# Side-chain edits in a minibinder against a helical face of a lipoprotein

The binder covers a largely helical surface of its target, a lipoprotein. One stretch of this surface presents glutamate, glutamine, proline and arginine side chains, while another presents an alanine and a leucine flanked by histidines. The binder, a miniprotein of 64 residues, lays three β-strands and a loop across both.

Target sequence: MTLRITISTILLLALTGCSSPKQPASQPQRALCGTGDPMTQTTLYFGLNRPQGAAITEAEWQSFVDEQVTPRFQDGLTVFAAKGQWMGNDGRLARENSRALLLIHAPNQTSEHKIEALRTLYKQHFAQDAVMRVDNPVCVAF

Starting binder sequence: QSGSFFVGVSDDKEELEREAREKKEKLLKGEYPDYNIRIYEFEFKDDNGNIKYDASLWASKKKQ

Backbone model:
């Protein structure tokens, strides 16, 4: 059976926030860049463990980048191999191979949607609980 | 054992859904015949306040 599912389910969670940037106003004074243009750097951290079964493979990861990330961020992206580590609630050290995806974009609603879509798709496709997101204002020059 | 594919972004929901179904059919007839392929859609507002839709496919291999 082919499911024509429009499990467009989770995007409606975004309704709760109206997904605005955390700041109620565009606070940064754009004139603060001496060199380059003011933009946002978003870094997403993707864990490669799965709750059941083998870890997410490099081929699966690369396919996600090629097919989901690049089409949404065609101006470019950077991926770093990384390792996450933390103390679990049971006091045990946890380690996980991960990938850090660095995106440079304008701080607008289209970029906000694209980033949140990537987080949602990854979590759903690979049964992940979270994709950590860190945003920083940056000045960008080429 | 999985694959993920972007379909597109559009303000025309029915056209986007048609494109998604067509891409799904091509994948099933081509490289992914033994896969379950699901369509995912998002609704969002763009920078002008217009409603848009974003669609993707996810292919996962059928279990025996």
């Amino acid at each position: 059976m082919t499911l024509r599912i429009t499990i467009s389910t989770i995007l409606l969670l975004a309704l709760t926030g109206c997904s605005s940037p955390k700041q109620p106003a565009s606070q940064p004074q754009r004139a603060l860049c001496g060199t380059g243009d003011p933009m946002t750097q978003t870094t997403l951290y993707f864990g490669l463990n799965r709750p059941q079964g083998a870890a997410i493979t490099e081929a699966e990861w690369q396919s996600f980048v090629d097919e989901q990330v690049t089409p949404r961020f065609q101006d470019g992206l950077t991926v770093f191999a990384a390792k996450g580590q933390w103390m679990g609630n049971d006091g045990r050290l946890a380690r996980e191979n991960s990938r850090a995806l660095l995106l440079i974009h304008a701080p607008n609603q289209t970029s906000e949607h694209k980033i949140e879509a990537l987080r949602t798709l990854y979590k759903q496709h690979f049964a992940q609980d979270a994709v950590m997101r860190v945003d920083n204002p940056v000045c960008v020059a080429f | 054992q999985s694959g993920s594919f972007f379909v597109g972004v559009s303000d025309d929901k029915e056209e986007l859904e048609r494109e998604a179904r067509e891409k799904k059919e091509k994948l099933l007839k081509g490289e992914y015949p033994d896969y379950n392929i699901r369509i995912y859609e998002f609704e969002f507002k763009d920078d002008n306040g217009n409603i848009k839709y974003d669609a993707s496919l996810w292919a996962s291999k059928k279990k025996q």

The structures and outcomes described here are computed rather than measured, and real binding may differ. Each mutant is made from, and compared with, the best design so far, called the reference.

## Tyr40 to Ala

Binder Tyr40, on the second strand, rests against target Leu121, Gln124 and His125. With the edit to Ala, the complex is predicted to stay about as stable as before. Ala40 only grazes Leu121, and the binder shifts on the target. The ring appears dispensable, perhaps because the shift compensates for its loss, but the edit is not retained.

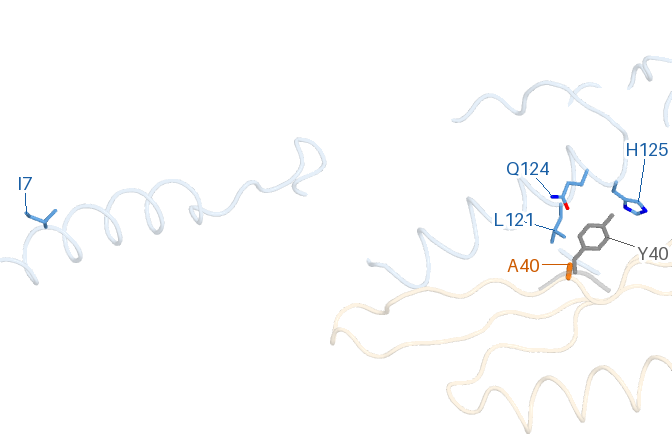
Tyr40 to Ala, with the old side chain in gray, the new one in orange, and target Ile7, Leu121, Gln124 and His125 in blue. In every panel, a dashed line is a polar contact in that particular model; the description keeps to bonds found in a majority of the models.

## Gly3 to Phe

Binder Gly3, on the first strand, scarcely reaches target Ser63. When Phe is put in its place, predicted affinity rises. The ring lies against Ser63, binder Ser2 gains a backbone hydrogen bond to target Glu60, and binder Tyr40 loses its packing with target Gln124. The gain probably comes from covering surface that glycine leaves exposed. This mutant becomes the reference.

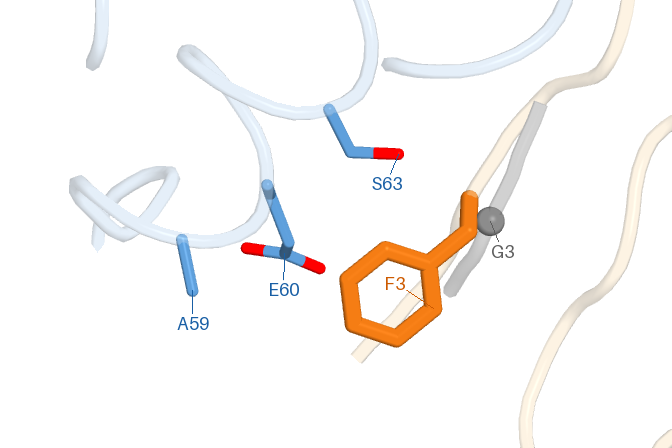
Gly3 to Phe, beside target Ala59, Glu60 and Ser63.

## Ser2 to Lys

Binder Ser2 makes a backbone hydrogen bond to target Glu60. Relative to the reference, the edit to Lys seems to leave modelled complex formation largely unaffected. Lys2 forms a salt bridge with target Glu67 and lies against it, while binder Phe5 loses its packing there. Binder Phe3 gains a backbone hydrogen bond to target Ser63, and binder Tyr40 regains target Gln124. Gains and losses plausibly cancel, and Ser2 stays.

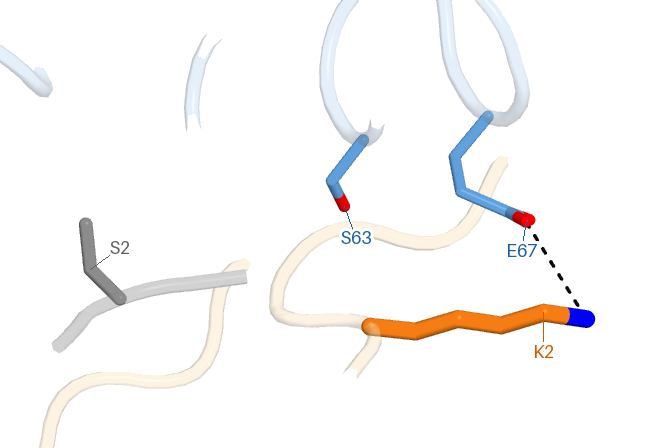
Ser2 to Lys near target Ser63 and Glu67, with the old binder laid onto the new pose.

## Phe42 to Met

Binder Phe42, on the second strand, sits against target His113, Ala117, Thr120 and Leu121. Following the edit to Met, predicted binding is enhanced. Met42 keeps all these partners except Thr120, and binder Tyr40 loses its packing with target His125. The contacts alone do not explain the gain, although a flexible nonpolar chain may fit this patch better than a rigid ring. Met42 joins Phe3 in the reference.

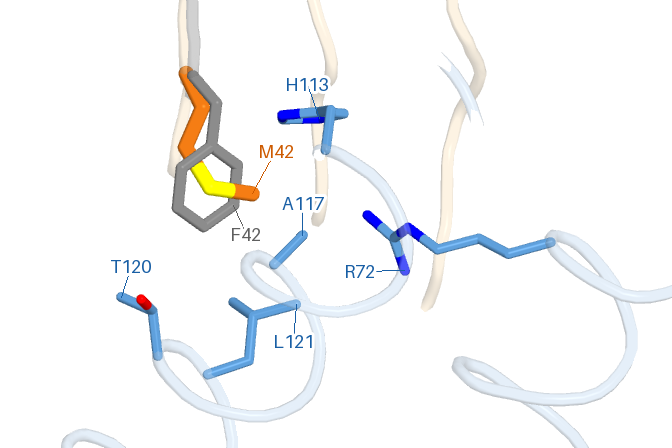
Phe42 to Met, among target Arg72, His113, Ala117, Thr120 and Leu121.

## Phe6 to Asn

Binder Phe6, on the first strand, shares a main-chain hydrogen bond with target Glu67 and lies against Gln68, Pro71 and Arg72. The computed verdict on the edit to Asn is that it strongly destabilizes binding. Asn6 keeps the hydrogen bond and the Pro71 contact but loses Gln68 and Arg72. A short amide probably cannot cover the surface that the ring does.

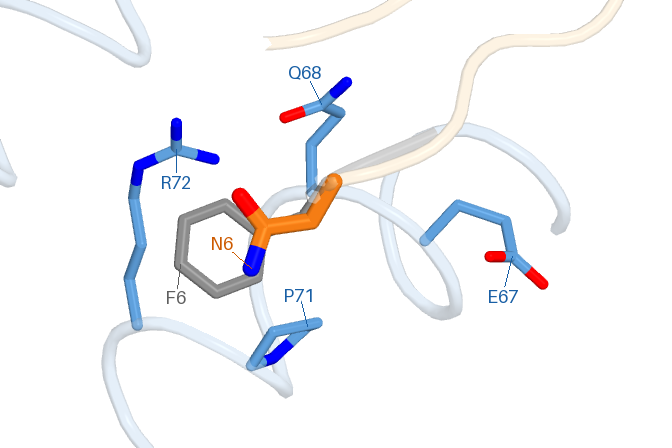
Phe6 to Asn, facing target Glu67, Gln68, Pro71 and Arg72.

## Ser56 to Ala

Binder Ser56, on the third strand, forms a hydrogen bond with target Gln68. For the Ala mutant, predicted affinity declines sharply. Ala56 touches target Leu121, but the hydrogen bond is gone. Removing the hydroxyl may leave the glutamine amide without a partner inside the interface, a cost that a small nonpolar contact would not repay.

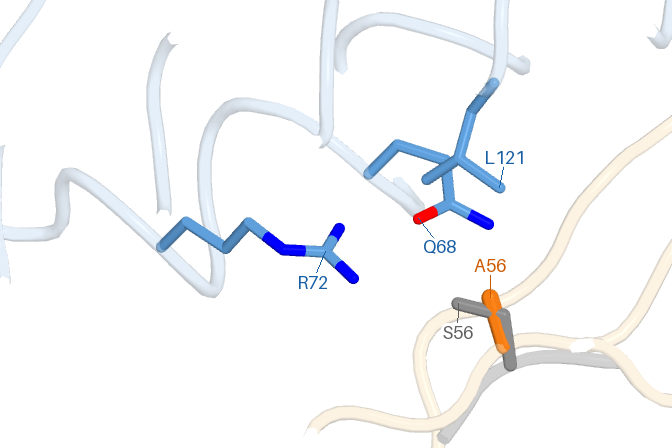
Ser56 to Ala, with target Gln68, Arg72 and Leu121.

## Ser56 to Thr

The reference still carries Ser56, bonded to target Gln68, and this mutant replaces it with Thr. Owing to the edit, the modelled complex weakens. Thr56 preserves the hydrogen bond, which may explain why it fares less badly than Ala, but binder Phe3 loses its packing with target Ser63. The extra methyl group may crowd the site and displace the sheet.

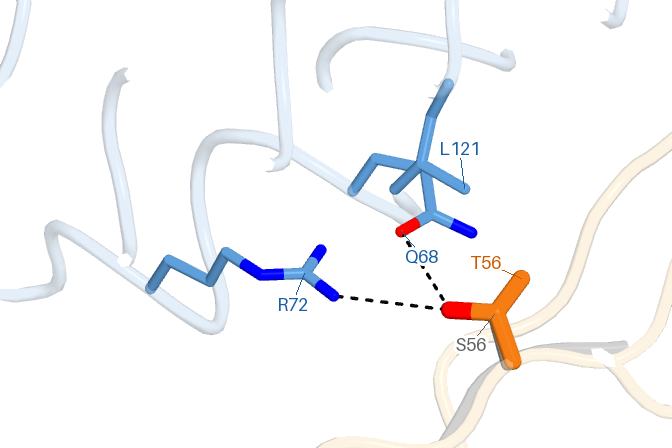
Ser56 to Thr, with target Gln68, Arg72 and Leu121.

## Asp46 to Asn

Binder Asp46, at the end of the second strand, only brushes target Gln109 and Thr110. When Asn takes its place, expected affinity falls. Asn46 is equally peripheral, but Asp47 in the adjoining binder loop loses a hydrogen bond to Thr110. The effect may therefore be indirect, with Asp46 helping to position that loop.

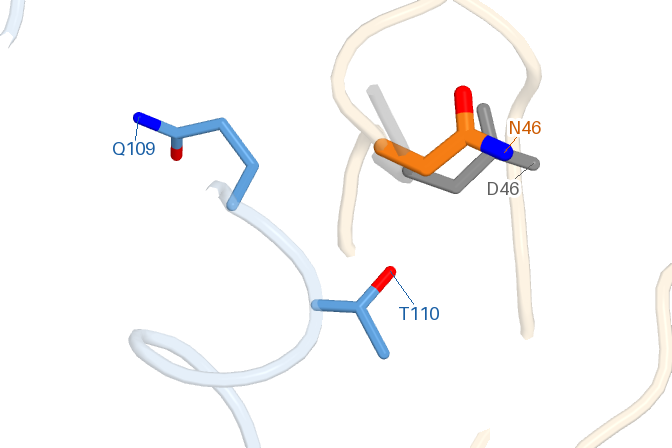
Asp46 to Asn, near target Gln109 and Thr110.

## Phe6 to Tyr

This edit adds a hydroxyl to binder Phe6, whose ring meets target Gln68, Pro71 and Arg72. Relative to the reference, Tyr seems to disfavor complex formation in the prediction. It retains Pro71, Arg72 and the main-chain bond to target Glu67, but no longer packs with Gln68. The ring probably preserves much of the fit, though accommodating the hydroxyl may move it from its preferred position.

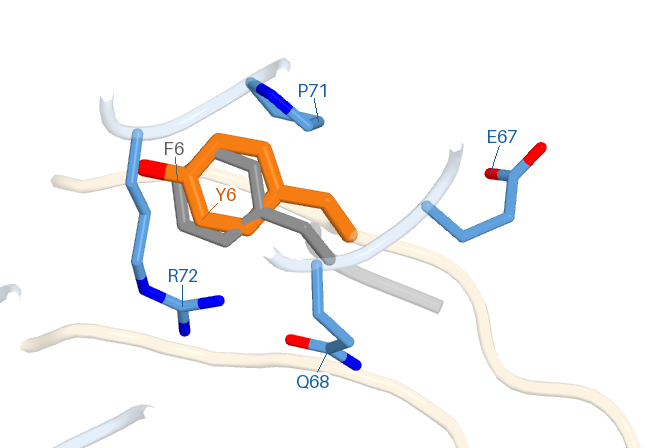
Phe6 to Tyr, facing target Glu67, Gln68, Pro71 and Arg72.

## Phe6 to Arg

Here Arg replaces binder Phe6, which bonds to the backbone of target Glu67 and covers Gln68, Pro71 and Arg72. Following the edit, predicted binding is greatly reduced. Of these contacts Arg6 keeps only Arg72, which brings like charges together. Repulsion likely compounds the loss of the ring and of the main-chain bond.

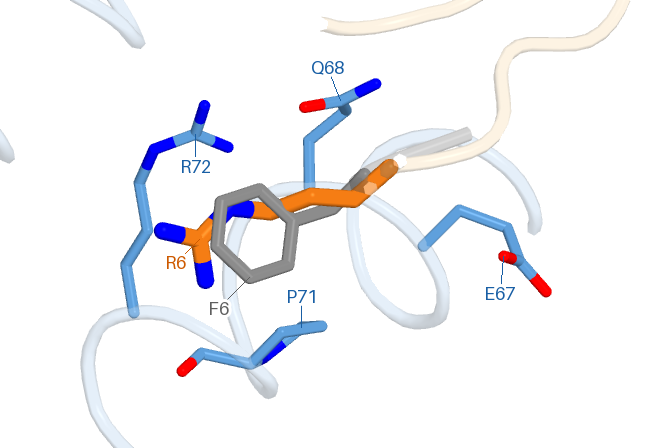
Phe6 to Arg, facing target Glu67, Gln68, Pro71 and Arg72.

## Ser56 to Met

Binder Ser56, the hydrogen-bond partner of target Gln68, is exchanged for the longer, nonpolar Met. The edit is predicted to be strongly destabilizing for binding. Met56 gives up the bond and lies against target Leu121, which binder Met42 relinquishes. Binder Phe3 loses its packing with target Ser63, and at target Thr110 binder Asp47 loses a hydrogen bond while binder Phe44 gains a contact. Such scattered changes suggest that the added bulk disturbs the seating of the whole sheet.

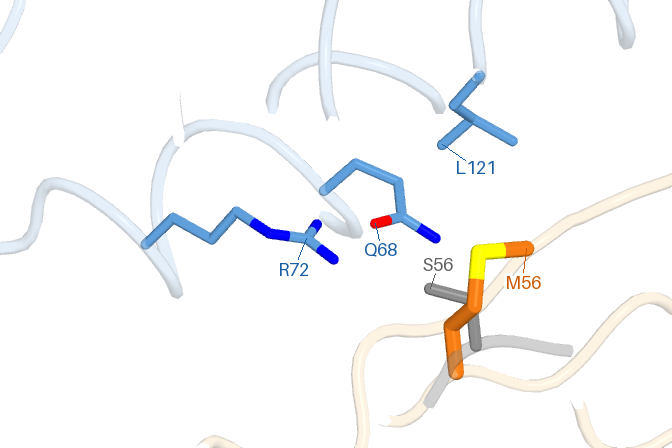
Ser56 to Met, with target Gln68, Arg72 and Leu121.

## Ser4 to Asn

Binder Ser4, on the first strand, touches target Gln68 and forms a hydrogen bond with it. For the Asn mutant, computed affinity declines steeply. Asn4 keeps both interactions, while binder Asp47 loses a hydrogen bond to target Thr110. The local contacts do not account for so large a loss, though the site may have little room for a bigger side chain.

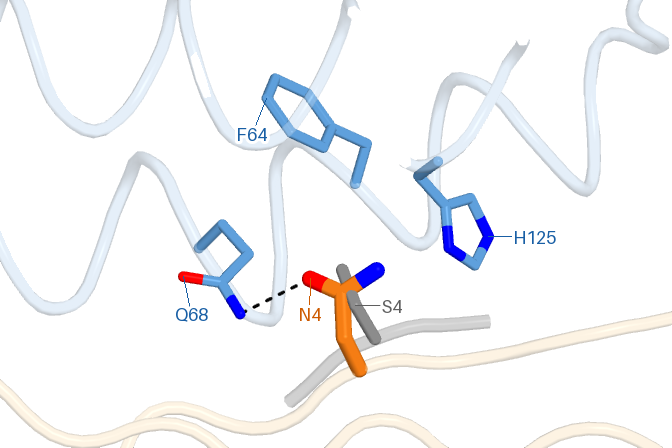
Ser4 to Asn, among target Phe64, Gln68 and His125.

## Phe3 to His

In the current reference, binder Phe3 rests on target Glu60 and Ser63. Owing to its replacement by His, the complex is expected to weaken. His3 makes only glancing contact with target Ser63 and His125, and binder Asp47 again loses a hydrogen bond to target Thr110. The smaller, more polar ring seems to cover this surface less well.

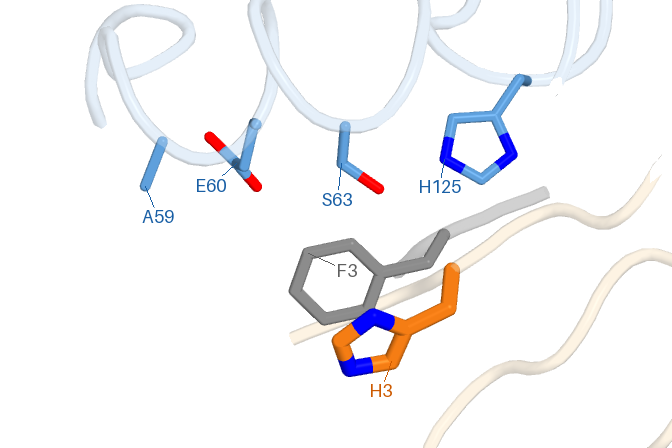
Phe3 to His, beside target Ala59, Glu60, Ser63 and His125.

## Asp54 to Tyr

Binder Asp54, on the third strand, forms a salt bridge with target Arg72 and both touches and hydrogen-bonds to target His113. When Tyr is introduced, predicted affinity falls sharply. The mutant cannot be placed reliably on the target, so its contacts are unknown. A bulky, neutral ring presumably cannot stand in for a compact carboxylate between these partners.

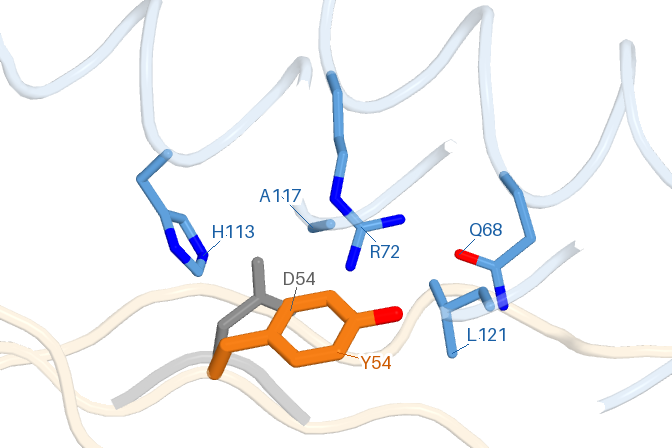
Asp54 to Tyr, with the mutant laid onto the earlier design's pose beside target Gln68, Arg72, His113, Ala117 and Leu121.

## Phe6 to Lys

This mutant puts Lys in place of binder Phe6, against target Gln68, Pro71 and Arg72. Relative to the reference, the edit is predicted to strongly disfavor complex formation. No dependable arrangement of the complex emerges. By analogy with Arg, the likely cause is loss of the ring combined with a positive charge near target Arg72.

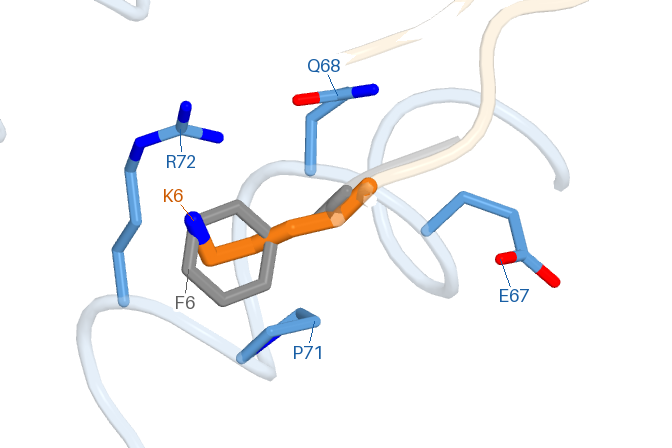
Phe6 to Lys, with target Glu67, Gln68, Pro71 and Arg72.

## Phe3 to Met

Binder Phe3, lying over target Glu60 and Ser63, is changed to Met. Following the edit, modelled binding is reduced. Met3 makes a backbone hydrogen bond to target His125 but lacks the ring's packing, and binder Asp47 loses a hydrogen bond to target Thr110. Nonpolar character alone appears insufficient here, which suggests that the broad, flat shape of Phe matters.

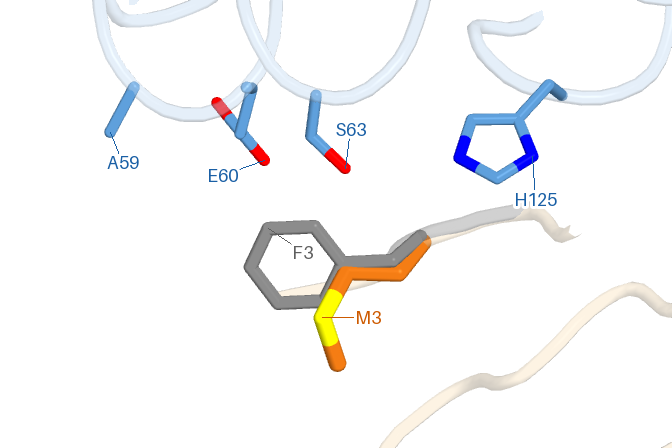
Phe3 to Met, beside target Ala59, Glu60, Ser63 and His125.

## Phe3 to Gln

Gln now replaces binder Phe3 over the same target residues, Glu60 and Ser63. The prediction classes this edit as destabilizing for binding. Gln3 only skims Ser63. As with His and Met, the loss probably reflects a failure to reproduce the packing of the phenyl ring, and the reference keeps Phe3.

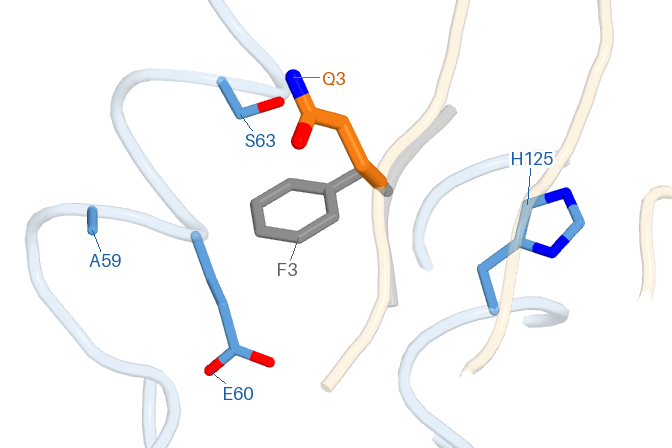
Phe3 to Gln, beside target Ala59, Glu60, Ser63 and His125.

## Lys45 to Thr

Binder Lys45, on the second strand, has only marginal contact with target Gln109. For the Thr mutant, predicted affinity declines. Thr45 makes the same marginal contact, so the interface offers no explanation for the result. Lys45 is retained.

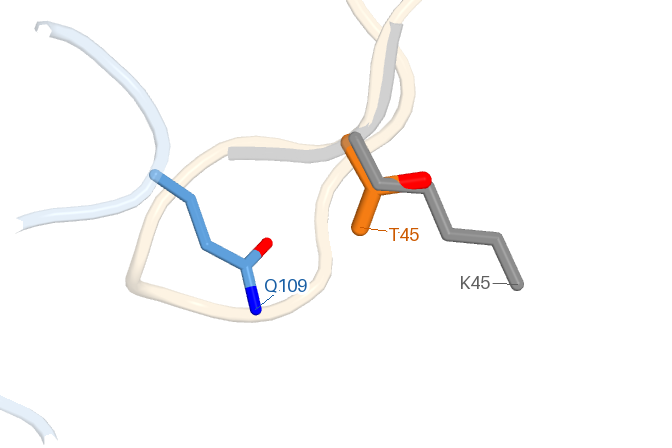
Lys45 to Thr, near target Gln109.

## Trp58 to Leu

Binder Trp58, on the third strand, lies against target His125 and forms a hydrogen bond with it. Owing to the edit to Leu, the complex is predicted to strengthen greatly. Leu58 forgoes the hydrogen bond but fits against both Gln124 and His125. Binder Arg38 gains a hydrogen bond to the backbone of target Gln124, and binder Tyr40 reaches target Thr120. The smaller side chain may let the sheet settle closer to the end of this helix. This mutant becomes the reference.

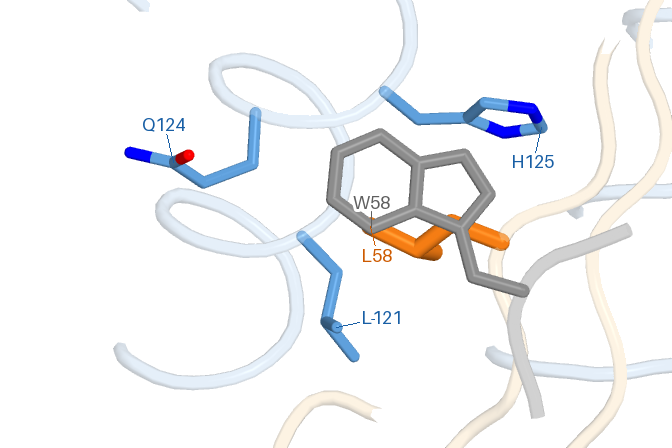
Trp58 to Leu, with target Leu121, Gln124 and His125.

## The final design and the preferences of the target

The best design overall combines Gly3 to Phe, Phe42 to Met and Trp58 to Leu, and is predicted to bind far better than the starting binder. Its interface is modelled with confidence.

Final binder sequence: QSFSFFVGVSDDKEELEREAREKKEKLLKGEYPDYNIRIYEMEFKDDNGNIKYDASLLASKKKQ

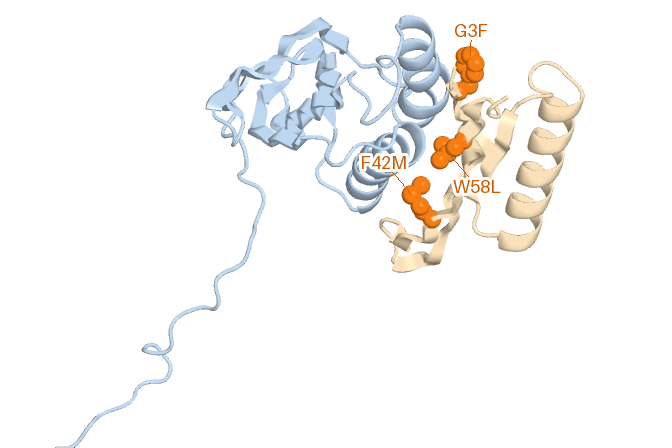
The final complex, with the target in pale blue, the binder in pale orange and the side chains that differ from the start as orange spheres.

The predictions favor a binder that meets target Gln68, Arg72 and His113 with compact polar side chains. Binder positions 4 and 56 both prefer Ser beside Gln68. At position 56 even Thr carries a cost, and side chains without a hydroxyl cost much more. Position 54 favors Asp between Arg72 and His113, although Tyr is the only alternative examined.

Around this polar center, the predictions favor nonpolar side chains of particular shapes. Phe suits binder position 6, against target Pro71 and Arg72, where the binder's main chain also bonds to that of target Glu67. Phe likewise suits position 3, over target Ser63. Along the target helix from His113 to His125, Met at binder position 42 and Leu at position 58 are preferred to the larger aromatic residues, while the ring at position 40 appears dispensable, at least in the starting design.

The edits to avoid, by the same predictions, are a positive charge or short amide at binder position 6, added bulk at positions 4, 54 and 56, and His, Met or Gln in place of Phe3. Binder Lys45 and Asp46, beside the loop that meets target Gln109 and Thr110, are also best retained, since editing either lowers predicted affinity even though they make little direct contact.